The target is a bacterial XRE family transcriptional regulator.

Target sequence: MTDQAFKSAISQRLKAIRLQRQLSLDETAKLTGVSKAMLGQIERQESSPSISKLWQIAKGLNVSFSSFFSSSLILKSSQDRFQQDPNIELSILFPYSSDSGIEVFELSLTGFHEQHSVAHAVGIIEYVLVLEGVLELFYDDQWHILKAGQGTRFSADQKHIYKAQTDRVRFQNIIYYPPIVQLSQNRET

Starting binder sequence: SQAELRFAAEIMEYWLVRFIKKTKDPEKKARAEALLDYLKRKKHFTREEVLESIRILLDIMLN

In silico complex, binder last:
Amino acid sequence: MTDQAFKSAISQRLKAIRLQRQLSLDETAKLTGVSKAMLGQIERQESSPSISKLWQIAKGLNVSFSSFFSSSLILKSSQDRFQQDPNIELSILFPYSSDSGIEVFELSLTGFHEQHSVAHAVGIIEYVLVLEGVLELFYDDQWHILKAGQGTRFSADQKHIYKAQTDRVRFQNIIYYPPIVQLSQNRET
Amino acid sequence: SQAELRFAAEIMEYWLVRFIKKTKDPEKKARAEALLDYLKRKKHFTREEVLESIRILLDIMLN
């Protein structure tokens, strides 16, 4: 990809996000901590922003970083996988760290809630440990019932469903993200 | 679309190439090279594979 193609792509996305949120360059500068001059240079295709600068912009605008790649890509944080719903309570116990390759959530589902999840990338593994109530999990084309004190693990590269079988269920979800080398090996076999 | 997913991969490759040339951290360099090789060799992308690659990119470059 050429420098000009890169500048054009990032310029168009930054401007689209800013205008969709009805922000001036000055307002965007205040929200992001990036100078109005720098934002203007990016939008006029006069500067190729670093990844850290673009990350700073994404955080200040409260948008996913993937929004800068394509309008068809929405990077949901692991928090966003469990959309805000009155029947879902989510706590982040351990945010993702490259050192461990995991992130850990605690969730409560109420009102017999049923949460549908799309397939994740090859090699992602989910561990579920039920703390209170009864959880039904759908994976490997069948339902699995977990009572308090029980857990399971499954390959998350498939559709899966979390269903409260009791009015309230509380569980921990550990998500493992494999190293990039492991992903390459899985594809080659 | 595959064209949009490929274009997102090309954006990541743009940053990865420059990071590899400038980084002084051999472990981050090796990780960046592995991700770059993965993106260049991959013929088809799922949306989730592209999103996961972005997560890895951010971890390498911002941590």

All structures and binding effects described here are computed predictions, and none has been measured.

Trial 1 makes Y14L+K42N in the starting binder, the first reference, and predicted affinity decreases. Y14, in helix 1, hydrogen-bonds to target D3 and S48 and packs against target D3 and F6, while loop residue K42 has no steady contact. The variant cannot be placed confidently on the target. Losing the tyrosine's ring and hydroxyl is a plausible cause, though the edits are not tested separately.

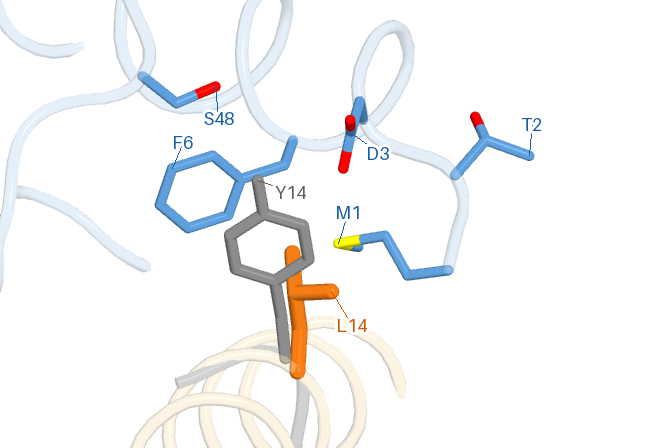
Y14L overlaid on the reference pose near target D3, F6 and S48, with the old side chain gray, the new one orange and target residues blue. Each close-up shows one of several predicted models, with close polar atoms joined by dashes; only those that persist from model to model count as bonds in the text.

Trial 2, E49I+L62R, is predicted to destabilize the complex. In helix 3, E49 only grazes target A121, and isoleucine makes no lasting contact. L62 lies against target I51, S52 and W55, but arginine keeps only W55. A long, charged side chain probably suits this largely nonpolar patch less well than leucine.

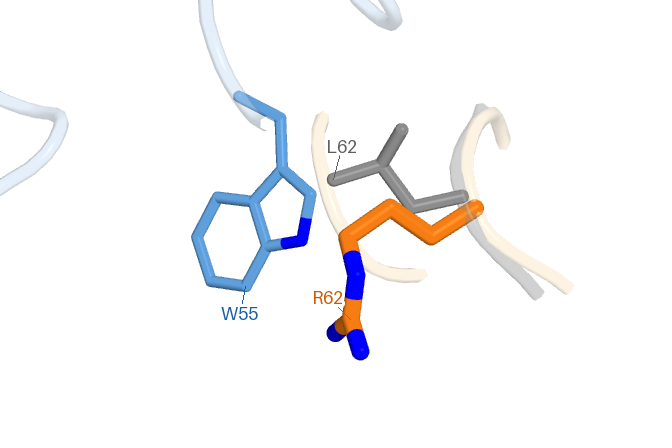
L62R beside target W55, with the old binder overlaid on the new pose.

With W15F+R47Q+E52Q in trial 3, predicted binding is improved. In helix 1, F15 keeps the tryptophan's packing against target F6, I51, L54 and F69, giving up target F65 and a hydrogen bond to the backbone of target P49. In helix 3, Q47 trades hydrogen bonds to the backbone of target S72 and I74 for packing on target L73, and Q52 touches target Y177 as E52 did. The contacts do not explain the gain or single out an edit. This variant becomes the reference.

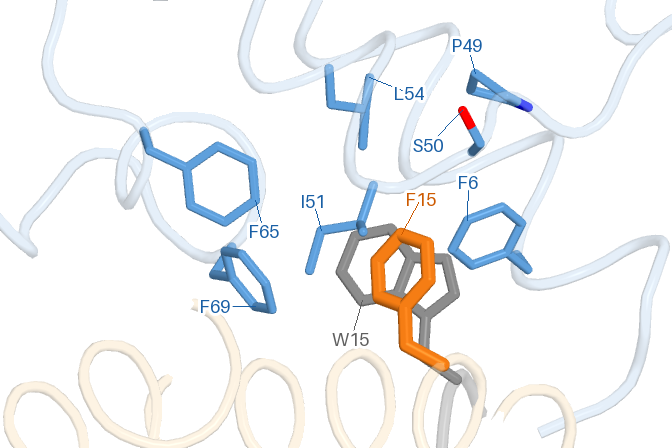
W15F among target F6, P49, I51, L54, F65 and F69.

Trial 4 introduces L57E+D59G in helix 3, and the model finds the design less likely to bind. E57 still meets target I51, but now sets a charge against a hydrocarbon side chain. D59 packs on target Y96 and S98 and hydrogen-bonds to the serine, including its backbone, and glycine loses all of this. Either edit could be costly.

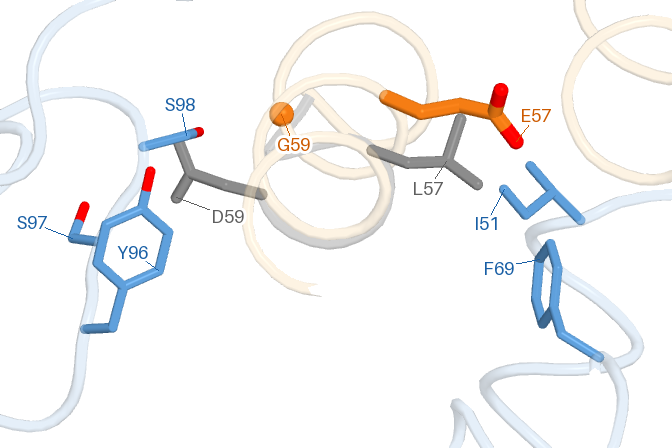
L57E+D59G with target I51, F69, Y96, S97 and S98.

In trial 5, F7Q+M12I leaves predicted binding essentially unchanged. Both positions are in helix 1. F7 packs against target M1 and A9, whereas glutamine merely brushes A9, and I12 takes over methionine's contact with target F69. The edits may each matter little here, or they may offset one another. Neither is carried forward.

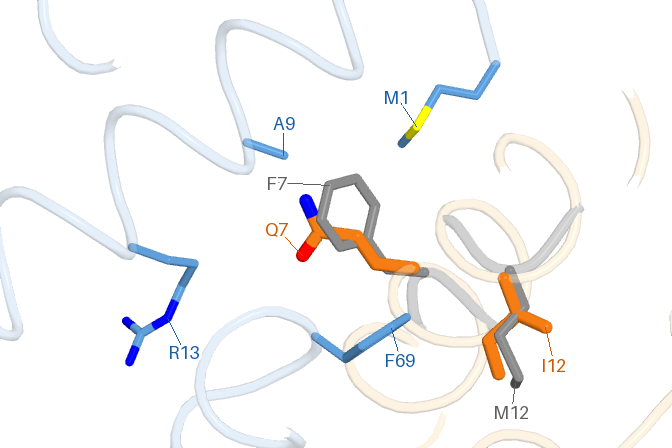
F7Q+M12I with target M1, A9, R13 and F69.

Trial 6 places I54M+L58P in helix 3, and predicted affinity increases. Position 54 moves from target F65 and F69 to target S66 and F69, while P58 keeps leucine's contacts with target W55 and F65 but loses target I51. The pose shifts: binder L5 reaches target L75, and binder R18 exchanges its salt bridge with target D3 for packing and a backbone hydrogen bond at target S48. Proline usually disturbs a helix, so the benefit may come from this reseating rather than from local packing. The variant is the new reference.

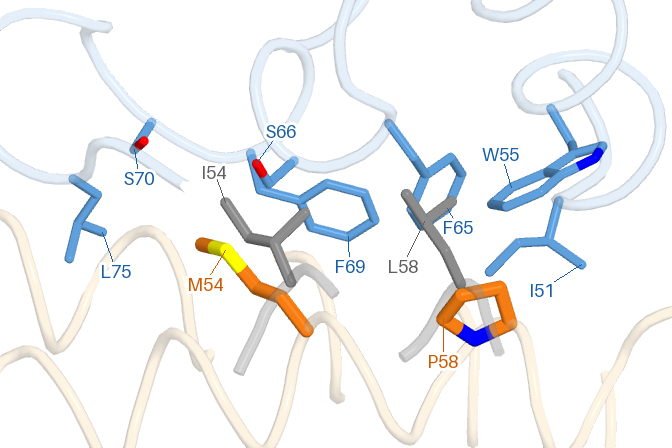
I54M+L58P with target I51, W55, F65, S66 and F69.

For F7Q+M54I, trial 7, predicted binding is reduced. Q7 only skims target M1 and A9, where phenylalanine packs. I54 adds target F65 to its contacts with target S66 and F69, but binder L5 leaves target L75 and binder R18 leaves target S48. A local gain evidently need not improve the whole modelled interface.

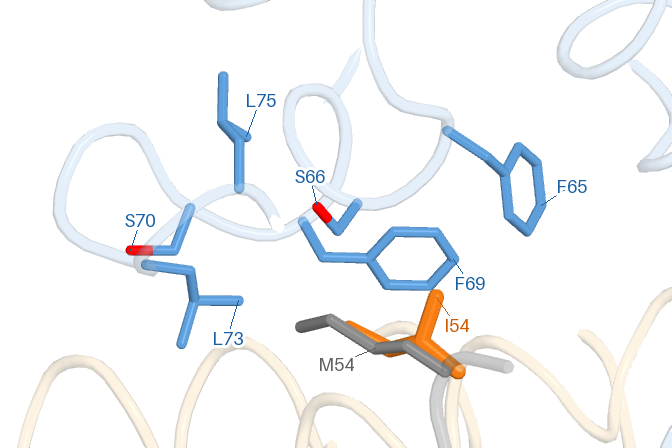
M54I beside target F65, S66 and F69.

Trial 8 combines F7Q+M12I+M54I and is predicted to destabilize the complex. I12 holds target F69 and I54 again picks up target F65, but Q7 retains only a glancing contact with target A9. Binder R18 also loses its hydrogen bonds to the backbone of target S48 and P49. Adding M12I does not rescue the previous pair.

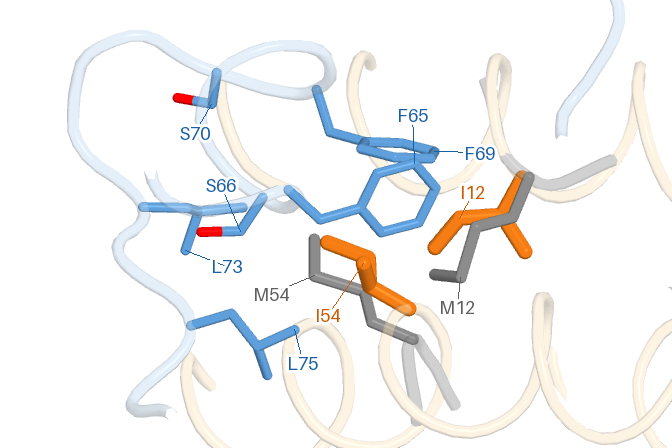
M12I+M54I near target F65, S66 and F69.

Predicted affinity decreases sharply with E4F+I11T+Y38L in trial 9. In the reference, E4 rests on target I74, I11 packs among target M1, F6 and F69, and Y38 in helix 2 touches target V181. No reliable pose emerges for the variant. A smaller, polar threonine in the hydrophobic cluster around position 11 is a reasonable suspect, but the other edits may contribute.

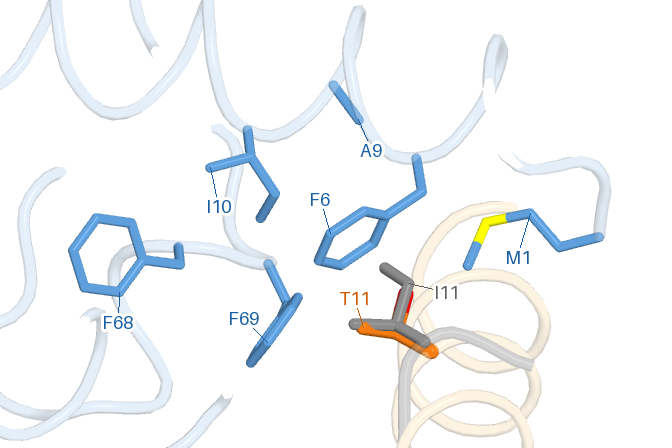
I11T near target M1, F6 and F69.

Trial 10, H44N+M54I, is less likely to bind, by the model. Loop position 44 has no steady target contact as either residue, and I54 regains target F65. The pose shifts, and binder R55 forms a salt bridge with target E103, while binder L5 and R18 come away from target L75 and S48. Those losses may outweigh the gains, though the responsible edit is unclear.

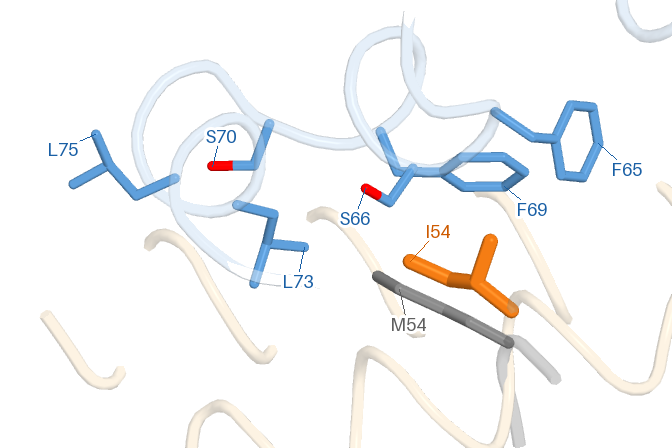
M54I with target F65, S66, F69 and L75.

Trial 11 makes L35T+Y38F+L51D, and predicted binding is greatly reduced. In helix 2, T35 loses leucine's contact with target L183, and F38 moves from target V181 to target I180 and S184. In helix 3, D51 abandons the packing of L51 against target L75 and K76. The pose shifts, bringing binder R55 near the like-charged target R81. Replacing two interface leucines with short polar residues probably removes useful hydrophobic support.

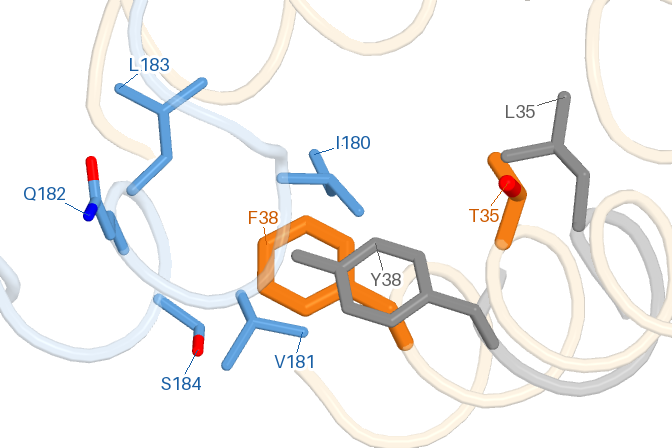
L35T+Y38F beside target I180, V181, L183 and S184.

With E4S+I11M in trial 12, predicted affinity decreases. S4 no longer reaches target I74. M11 keeps the isoleucine's contacts with target M1, F6 and F69 and adds target A9 and I10, while binder R18 loses contacts at target S48 and P49. Touching more residues does not guarantee a better fit: flexible methionine may sit less well than isoleucine, or the cost may lie at position 4.

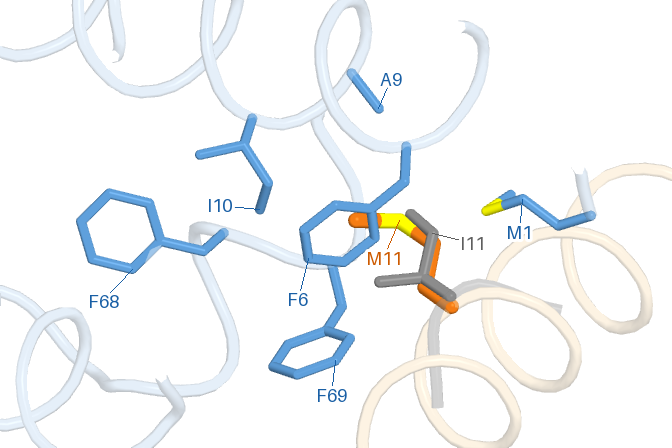
I11M among target M1, F6, A9, I10 and F69.

Trial 13, M12I+M54I, is predicted to stabilize the complex and becomes the reference. I12 maintains the contact with target F69, and I54 packs against target F65, S66 and F69. Binder L5, Y38 and E48 gain target I74, I180 and I124, respectively, although some other contacts lapse. This variant differs from trial 8 only in keeping F7, so the phenylalanine helps in this background, presumably by packing on target M1 and A9. The two isoleucines share the credit, since neither is tested alone.

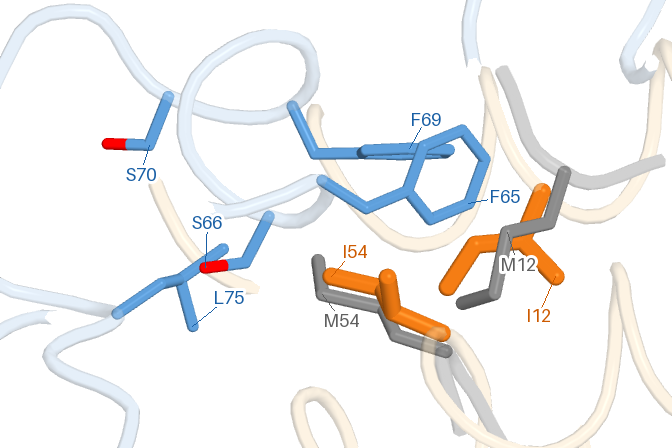
M12I+M54I with target F65, S66, F69 and L75.

Trial 14 puts E27I+R31F into helix 2, and the design is far less likely to bind, by the model. E27 hardly meets target Q185, but R31 hydrogen-bonds to target S98 and packs against target L183. The variant has no dependable pose. Phenylalanine cannot supply arginine's hydrogen bond, and two new hydrophobic residues may also suit the binder's own surface poorly.

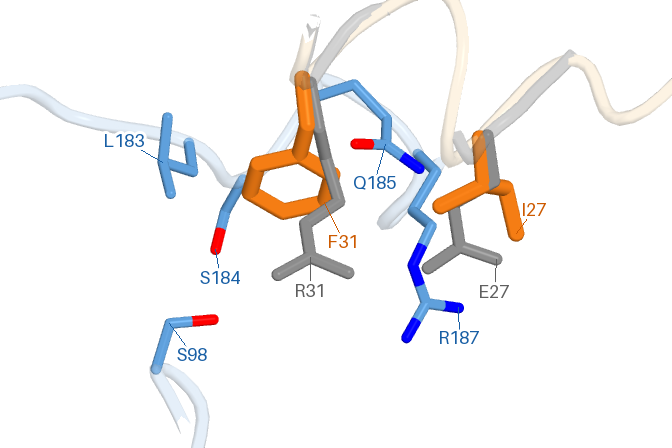
E27I+R31F overlaid on the reference pose near target S98, L183 and Q185.

A large decrease in predicted affinity follows L35I+E48R+E49Q in trial 15. I35 loses a faint contact with target V181 and L183, and position 49 swaps a light touch on target I180 for one on target L183. E48 packs against target A121 and I124, while R48 finds no stable partner. As the pose shifts, binder Y38 leaves target V181 and binder L51 leaves target L75 and K76. The longer, oppositely charged residue at 48 may drive this, but it is not isolated.

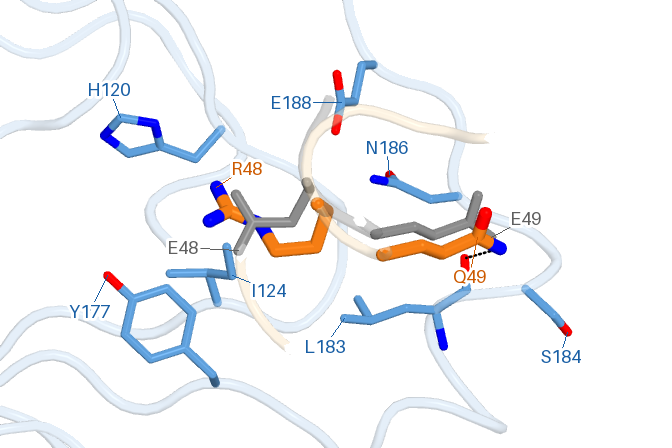
E48R+E49Q near target H120, I124, Y177 and L183.

In trial 16, L51Y+R55N in helix 3, predicted binding is reduced. L51 packs along target L75, K76 and S77, whereas tyrosine instead contacts target S66, E103 and Y177 and hydrogen-bonds to E103. R55 lies against target Y96 and Y177, but the shorter asparagine reaches only Y96. The new hydrogen bond apparently fails to make up for the packing that is lost.

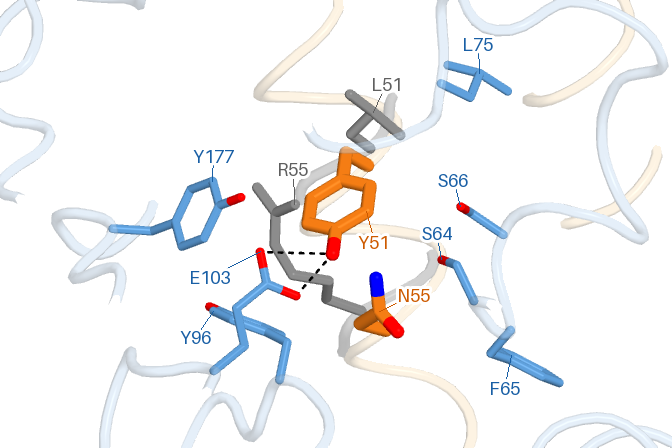
L51Y+R55N with target S66, L75, Y96, E103 and Y177.

The best design is that of trial 13, with a confidently modelled interface and far better predicted binding than the start. It carries M12I+W15F+R47Q+E52Q+L58P, and position 54 is back to its original isoleucine.

Final binder sequence: SQAELRFAAEIIEYFLVRFIKKTKDPEKKARAEALLDYLKRKKHFTQEEVLQSIRILPDIMLN

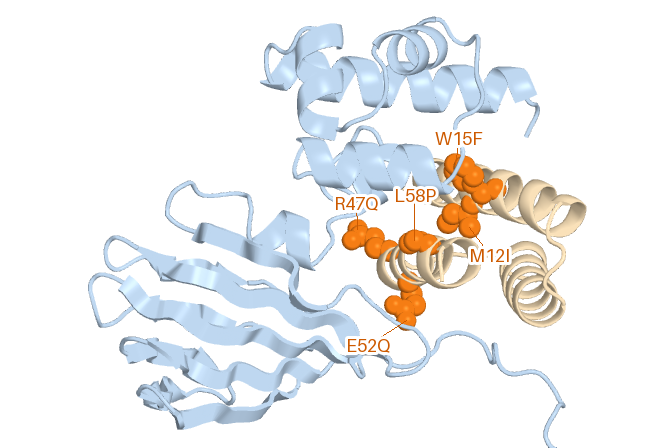
The whole final complex, with the target pale blue, the binder pale orange and side chains that differ from the start as orange spheres.

Against this target, the predictions favor a hydrophobic face built from binder helices 1 and 3. Binder I11, I12, F15, I54 and L57 converge on target F69 and nearby nonpolar residues, with binder F7 covering target M1 and A9. Binder P58, M61 and L62 extend the face over target I51, W55 and F65, and binder L51 packs along the target loop from L75 to S77. The proline is supported only as part of a design whose pose shifted, not as a general choice for helices.

Around this face, the predictions favor side chains that both pack and hydrogen-bond: binder Y14 at target D3, binder R31 and D59 at target S98, and binder Q52 at target Y96. They also favor keeping the reach of binder E4, E48 and R55 toward target I74, I124 and Y177, respectively. They disfavor charged or small polar residues at binder positions 11, 35, 51, 57 and 62, a bulky ring at 51, charge reversal at 48, and removal of the hydrogen-bonding groups at 14, 31 and 59. Because these edits come in groups, the overall pattern is better supported than any rule for a single position.